# An antibody Fv against a DUF721 domain

A largely helical protein surface that mixes hydrophobic side chains with charged and polar ones poses a chemical problem: a binder must cover the nonpolar patches without stripping water from polar groups it cannot pair. The target here is a DUF721 domain-containing protein from Acidobacteriota, possibly one domain of it, and the binder is an antibody Fv. All structures and all shifts in binding are computed predictions, with no measurement to confirm them.

Target sequence: MPAALMELLRTTPLSVGKVGFAWRAVVGPAIERATSVKLEGDMLIVETTSPQWANEIRRSSATILMRLESFLGKDVVKSITVRRHHR

Starting design: VH: EVQLVESGGGVVQPGGSLRLSCAASGFTFSSSVMHWVRQAPGKGLEWVSVIHYEGGVTYYADSVKGRFSISRDDSKNSLYLQMNSLRTEDTALYYCAKATKYPDDDDDIYVYPIDVWGQGTTVTVSS VL: QSVLTQPPSASGTPGQRVTISCSGSSSLFARLDVNWYQQLPGTAPKLLIYSNNKRPSGVPDRFSGSKSGTSASLAISGLQSEDEADYYCAAYELLFEWVFGGGTKLTVL

In silico complex, binder last:
Amino acid sequence: MPAALMELLRTTPLSVGKVGFAWRAVVGPAIERATSVKLEGDMLIVETTSPQWANEIRRSSATILMRLESFLGKDVVKSITVRRHHR
Amino acid sequence: EVQLVESGGGVVQPGGSLRLSCAASGFTFSSSVMHWVRQAPGKGLEWVSVIHYEGGVTYYADSVKGRFSISRDDSKNSLYLQMNSLRTEDTALYYCAKATKYPDDDDDIYVYPIDVWGQGTTVTVSS
Amino acid sequence: QSVLTQPPSASGTPGQRVTISCSGSSSLFARLDVNWYQQLPGTAPKLLIYSNNKRPSGVPDRFSGSKSGTSASLAISGLQSEDEADYYCAAYELLFEWVFGGGTKLTVL
């Protein structure tokens, strides 16, 4: 991700689309397609039906938070909670 | 016994292409996370790429992104690396590697370190 | 380029304890899991330590790992001649992505 695009994103008002774009940029299109994300306050809620992706996202959460900060700015997302949907 | 056998290495000019193969046996390939790792002559290890069994999820090192493509054929227990636009800095021994499930902490969390390696196949990119 | 830094070489005599360090260029390193690999001459790497300090079955307990802040260490106690090898740290960054250190050549004198 070019530094200029990241800085432009950082200065744009927060929105559902901005959070979704940042998520896809950090985790890639395949994981983005297999998950859904919602920002509640400063907590990013990630939902998936895959127990393996849930585990790996939890394990990767520190890196994901750091990279989301590059897109969204400091203190926007402070934690990640992974929920697994059942049928 | 888990075995990984790489093939398809060779000598190629800059800008050329090669396709590496890795034949796997001794484990359930279709449920395994697979990696390519390379080692330039006299140098250290460099992670190249991973492919997950679920959804065909792939990731690449920045140094190869856009030029290399990892793939798998579960019916043939085979892993592949398509290498395009090759550069002299891609010269290396290329290892096929398997992640293995290991326990982590007491809360039923598992981790998947790169664990089993093949012997590698040599790629030389030179004019 | 973010890289894990290891000393290029280390040495010891049989029976000694040797440590090999690994440090990350990023403050994030403190939160990453670190593995250690042994590569004997002419062979493929072997996993020695996973998740900072855990040993796979079959790895002698004289190999141990630790991690504190921005630094990780592999310790080899009761050094033996067969421990002469290259040693690599690796950090788990994101969703099955890894980065390797530059390696440390251990010589047993």
């Amino acid at each position: 991700m070019p530094a200029a695009l990241m800085e432009l994103l950082r200065t744009t008002p927060l929105s559902v689309g901005k959070v979704g774009f940042a998520w896809r940029a950090v985790v890639g299109p395949a994981i983005e397609r297999a998950t859904s994300v919602k920002l509640e306050g400063d907590m990013l809620i990630v939902e998936t039906t895959s127990p393996q992706w849930a585990n790996e996202i939890r394990r990767s959460s520190a890196t994901i938070l750091m990279r989301l900060e590059s897109f969204l700015g400091k203190d926007v997302v402070k934690s990640i909670t992974v929920r697994r949907h059942h049928r | 016994e888990v075995q990984l056998v790489e093939s398809g290495g060779g000598v190629v000019q800059p800008g050329g292409s090669l396709r590496l193969s890795c034949a796997a046996s001794g484990f359930t390939f279709s449920s395994s996370v697979m990696h390519w790792v390379r080692q330039a002559p006299g140098k250290g290890l460099e992670w190249v790429s991973v492919i997950h069994y679920e959804g065909g999820v792939t990731y690449y090192a920045d140094s190869v992104k856009g030029r290399f493509s990892i793939s798998r054929d579960d019916s043939k227990n085979s892993l592949y690396l398509q290498m395009n636009s090759l550069r002299t800095e891609d010269t290396a021994l290329y290892y096929c590697a398997k992640a293995t499930k290991y326990p982590d902490d007491d809360d039923d969390i598992y981790v998947y370190p790169i664990d089993v390696w093949g012997q590698g196949t040599t790629v030389t990119v030179s004019s | 380029q973010s890289v894990l830094t290891q000393p290029p070489s280390a040495s010891g005599t049989p029976g000694q304890r040797v440590t090999i360090s690994c440090s990350g260029s990023s403050s994030l390193f403190a939160r990453l899991d670190v593995n250690w690999y042994q590569q004997l001459p002419g062979t493929a790497p072997k996993l020695l330590i996973y998740s900072n300090n855990k040993r796979p079955s079959g790895v002698p307990d004289r190999f141990s790992g630790s991690k504190s802040g921005t630094s990780a260490s592999l310790a080899i106690s009761g050094l033996q001649s067969e421990d002469e090898a290259d040693y690599y740290c690796a950090a788990y960054e994101l969703l099955f992505e890894w980065v390797f250190g530059g390696g440390t050549k251990l010589t047993v004198l």

Numbering runs sequentially along each chain. Each candidate is compared with the baseline, the best design up to that point.

## Loops facing target W53, E56 and A62

The first candidate carries light-chain Y92Q. The tyrosine hydrogen-bonds to target E56 and lies against target R59. The swap is disfavored by the calculation, and the complex cannot be modelled reliably. Glutamine can also donate a hydrogen bond, so the ring's reach and flat surface may be what it lacks.

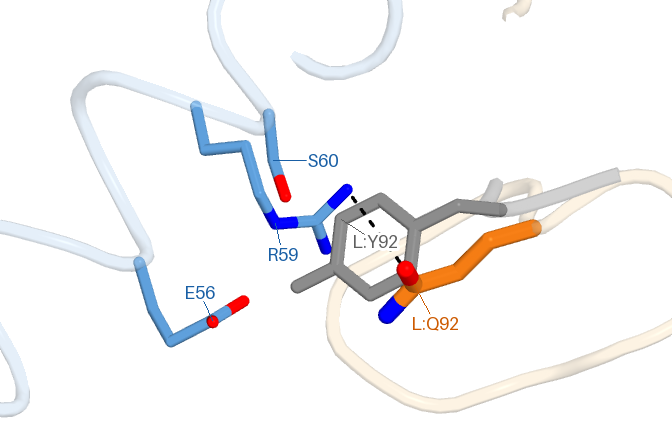
Light-chain Y92Q near target E56, R59 and S60, with the old side chain in gray, the new one in orange and target residues in blue. In every panel, a dashed line is a polar contact in that particular model; the text counts only contacts that most of the models share.

Heavy-chain H52F replaces a histidine that rests against target W53. This is computed to be unfavorable, with no dependable binding geometry. Phenylalanine keeps a ring, so histidine's smaller size or polar nitrogens may matter.

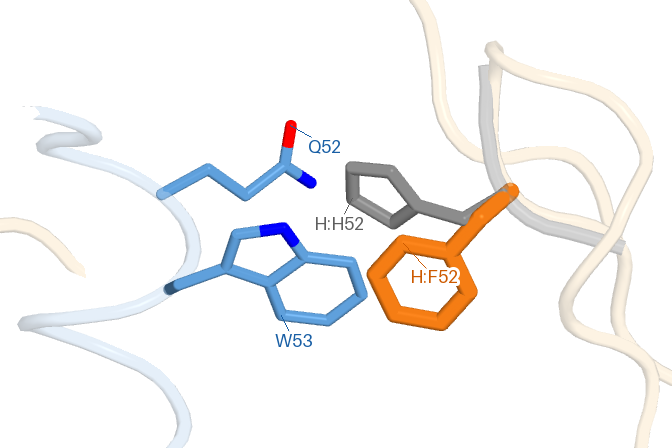
Heavy-chain H52F near target Q52 and W53.

The next candidate pairs heavy-chain Y112D with light-chain Y92A. Y112 only grazes target Q52 and E56, while Y92 engages E56 and R59. The calculation disfavors the pair and leaves its placement uncertain. Aspartate could repel E56, and alanine cannot supply the tyrosine's hydrogen bond, but their effects cannot be separated.

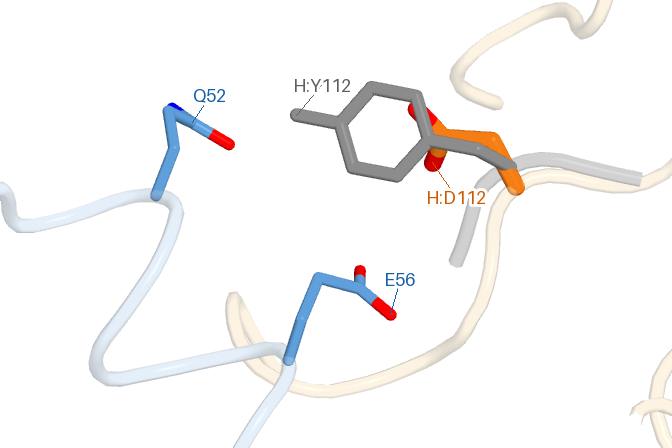
Heavy-chain Y112D near target Q52 and E56, with the variant laid onto the earlier design's pose.

Light-chain R31N/F96V alters an arginine that touches target A62 and a phenylalanine that covers target W53 and E56. The result is computed to be unfavorable, and no trustworthy arrangement emerges. Both replacements are smaller, so either could leave target surface uncovered.

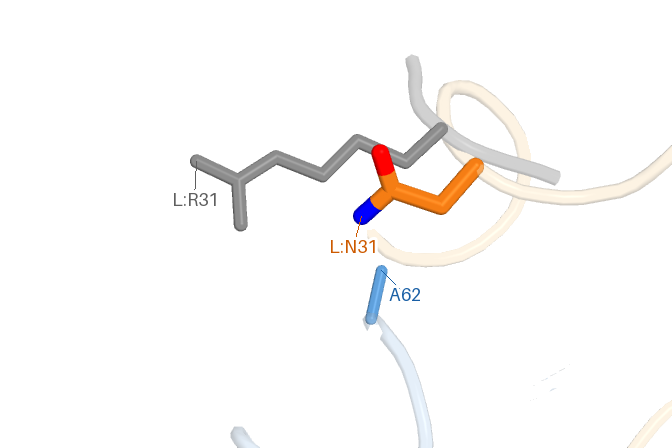
Light-chain R31N beside target A62.

## CDR-H2 and the light-chain loops

In heavy-chain G55W/Y59H, the glycine has no consistent target contact, and the tyrosine hydrogen-bonds to the backbone of target V27. The calculation favors this candidate, which becomes the baseline. W55 settles against target A34, S50 and W53, while H59 only brushes target V27 and I31.

Elsewhere, heavy-chain E54 trades its hydrogen bond to target W53 for packing, light-chain L95 reaches target I31, and light-chain L94 loses target I64. The surface buried by the indole is a plausible source of the gain, although the two swaps are not tested singly.

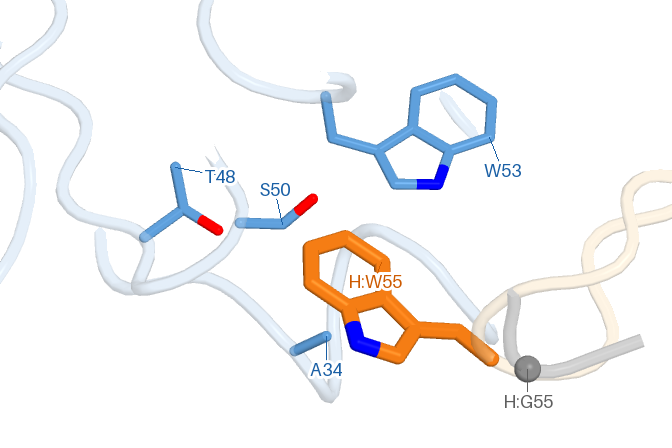
Heavy-chain G55W near target A34, T48, S50 and W53.

Heavy-chain W55E is then combined with light-chain L28N. The tryptophan covers target A34, S50 and W53, and the leucine meets target A62, T63 and M66. This combination is disfavored by the calculation, and its binding mode is unresolved. Both swaps put polar groups where hydrophobic ones made contact, and either or both may be responsible.

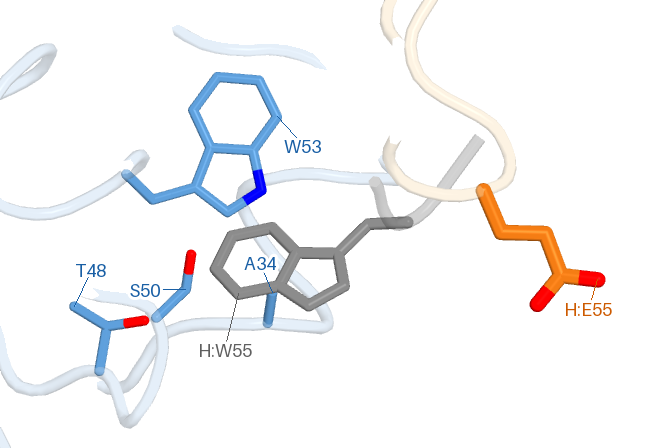
Heavy-chain W55E near target A34, T48, S50 and W53.

Light-chain L94Y changes a leucine that sits against target T63 and R67. The swap is computed to be strongly favorable and joins the baseline. Tyrosine spans target S60, T63, I64 and R67, and hydrogen-bonds to R67 and the backbone of target V26. It probably suits this spot because the ring covers more of the helix while carrying a hydroxyl out to polar partners.

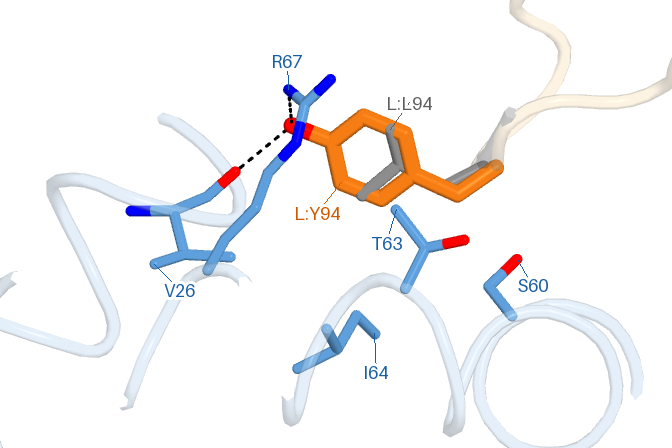
Light-chain L94Y among target V26, S60, T63, I64 and R67.

Light-chain D33G removes an aspartate that forms a salt bridge with target R59. The calculation disfavors it. Glycine keeps no lasting contact with the target, and the lost charge pairing is the likely cost, perhaps along with added loop flexibility.

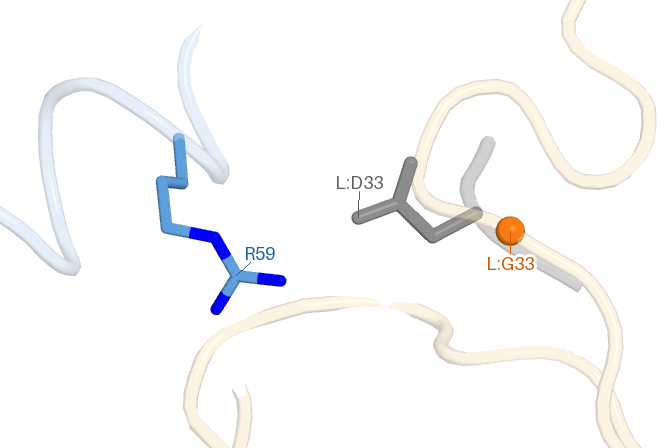
Light-chain D33G beside target R59.

Another candidate carries heavy-chain W55E alone. In the current baseline, the tryptophan touches target I31, A34, S50 and W53. This swap is computed to be strongly unfavorable. Glutamate merely skims target A30, and light-chain L95 loses contact with target W53. With the position isolated, the result suggests that this largely nonpolar patch needs broad coverage that a carboxylate cannot give.

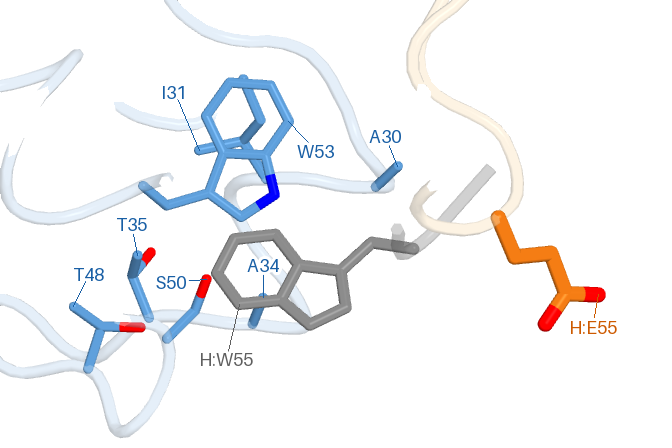
Heavy-chain W55E near target A30, I31, A34, S50 and W53.

## The CDR-H3 edge

Heavy-chain Y112H replaces the tyrosine that lightly touches target Q52 and E56. The calculation finds essentially no difference, so the baseline stays. Histidine retains a faint contact with E56, suggesting that another polar ring can fill this peripheral role.

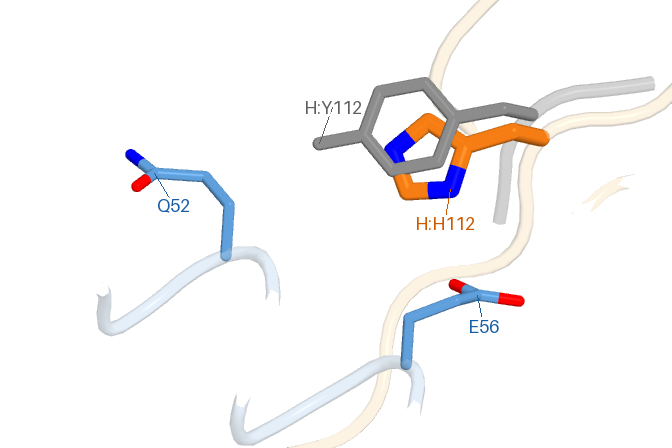
Heavy-chain Y112H near target Q52 and E56.

Heavy-chain Y112L puts an aliphatic side chain in place of the same lightly engaged tyrosine. It is disfavored by the calculation. Leucine has no persistent target contact, and heavy-chain Y53 loses its hydrogen bond to target Q52. A polar ring at 112 may therefore help position neighboring residues despite touching little of the target itself.

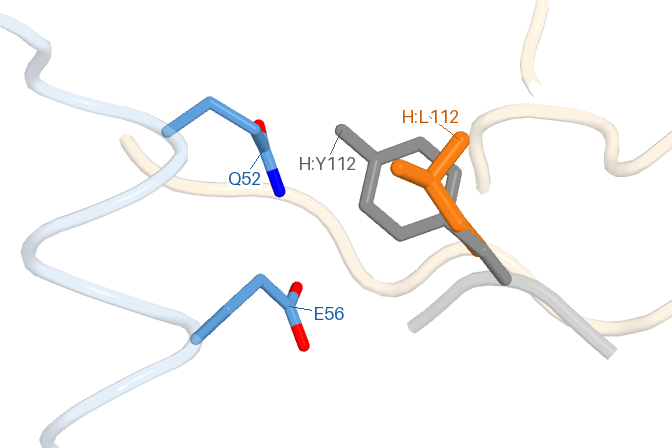
Heavy-chain Y112L near target Q52 and E56.

## CDR-L3 and the CDR-H2 rim

Light-chain Y94T shortens the side chain that spans target S60, T63, I64 and R67 and hydrogen-bonds to R67 and the target V26 backbone. The change is computed to be unfavorable. Threonine hydrogen-bonds to the side chain and backbone of S60 and still touches T63. Light-chain L95 picks up I64, and light-chain E97 forms a salt bridge with R67. These additions apparently do not make up for the ring's coverage and reach.

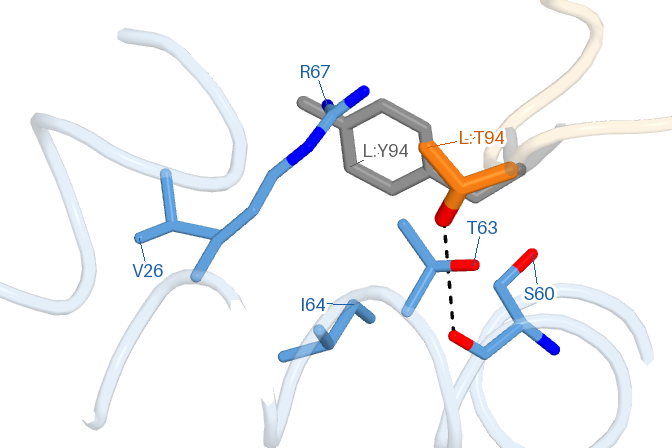
Light-chain Y94T among target V26, S60, T63, I64 and R67.

Heavy-chain E54I replaces a glutamate that hydrogen-bonds to target S50 and leans on target W53. The computed outcome is about neutral, and glutamate is retained. Isoleucine contacts target Q52 and W53, and its backbone hydrogen-bonds to W53. The new interactions seem to balance the lost bond to S50.

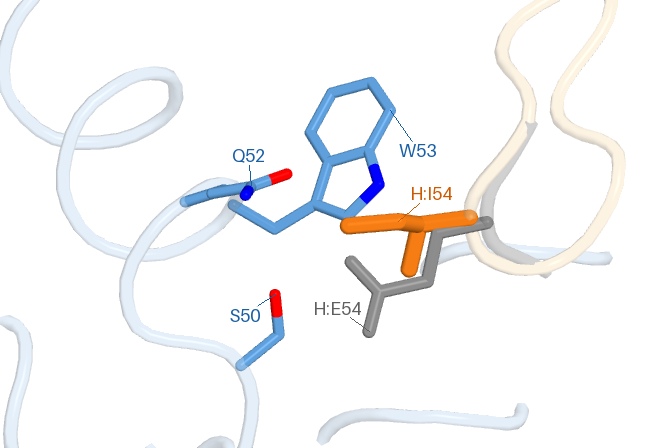
Heavy-chain E54I near target S50, Q52 and W53.

Light-chain E97Q neutralizes a glutamate with no regular target contact in the baseline. This swap is favored by the calculation and is carried forward. Glutamine also stays clear of the target, and light-chain Y94 loses its hydrogen bond to target R67. These contacts do not explain the gain, which could reflect an indirect effect on loop shape or charge balance.

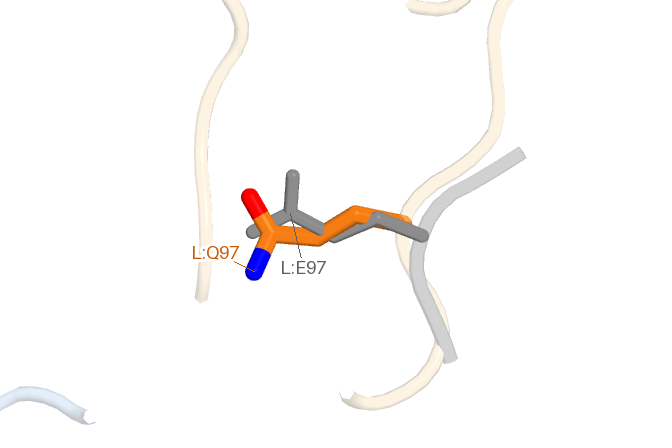
Light-chain E97Q, with no target residue close enough to be drawn.

Light-chain Y94D replaces a tyrosine that now contacts target V26, S60, T63, I64 and R67 and keeps its bond to the V26 backbone. The calculation strongly disfavors it. Aspartate touches S60 and T63 and forms a salt bridge with R67, but loses V26 and I64. As with threonine, a short polar side chain seems a poor substitute for the ring, even when it pairs with an opposite charge.

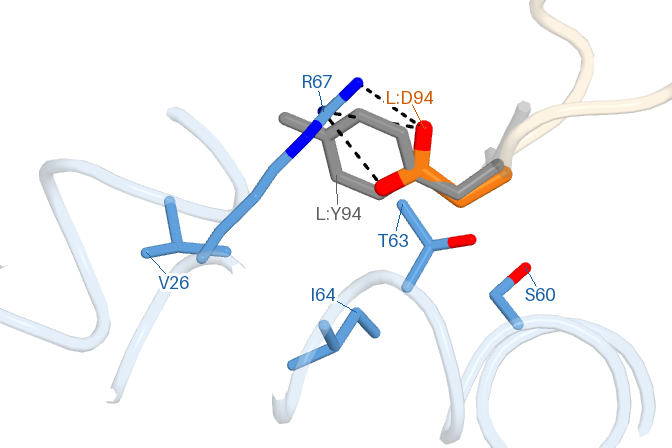
Light-chain Y94D among target V26, S60, T63, I64 and R67.

## What the target wants

The best design overall carries heavy-chain G55W/Y59H and light-chain L94Y/E97Q. It is computed to be far more favorable than the start, and its interface is predicted with confidence.

Final design: VH: EVQLVESGGGVVQPGGSLRLSCAASGFTFSSSVMHWVRQAPGKGLEWVSVIHYEWGVTHYADSVKGRFSISRDDSKNSLYLQMNSLRTEDTALYYCAKATKYPDDDDDIYVYPIDVWGQGTTVTVSS VL: QSVLTQPPSASGTPGQRVTISCSGSSSLFARLDVNWYQQLPGTAPKLLIYSNNKRPSGVPDRFSGSKSGTSASLAISGLQSEDEADYYCAAYEYLFQWVFGGGTKLTVL

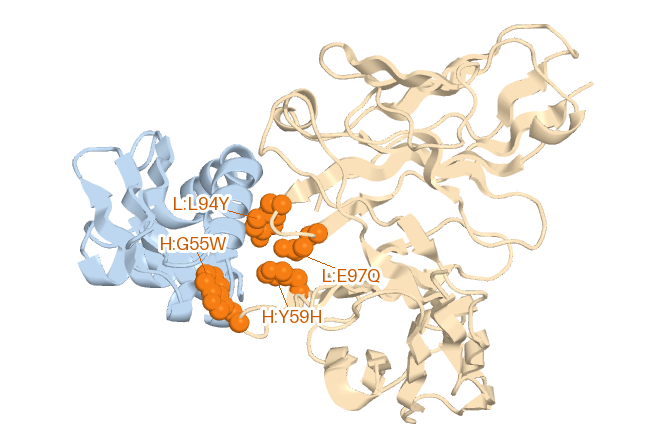
The whole final complex, with the target in pale blue, the binder in pale orange and side chains that differ from the start as orange spheres.

The predictions favor large aromatic side chains on two patches: tryptophan at heavy-chain 55, over target A34, S50 and W53, and tyrosine at light-chain 94, reaching from target S60, T63, I64 and R67 to the V26 backbone. Target W53 is further enclosed by heavy-chain H52 and V57 and light-chain L95 and F96, while light-chain L28 covers target A62, T63 and M66. Among these supporting residues, only H52 is tested alone, and it is preferred to phenylalanine.

Around target E56 and R59, the predictions favor tyrosine at light-chain 92 and aspartate at light-chain 33. The edges allow more choice: heavy-chain 54 accepts glutamate or isoleucine, and heavy-chain 112 accepts tyrosine or histidine but fares worse with leucine. Glutamine is preferred to glutamate at light-chain 97, for unclear reasons.

The predictions argue against giving up the salt bridge to target R59, or trading the rings at heavy-chain 55 and light-chain 92 and 94 for smaller polar side chains. Acidic replacements at 55 and 94 fare worst, even where a new salt bridge forms.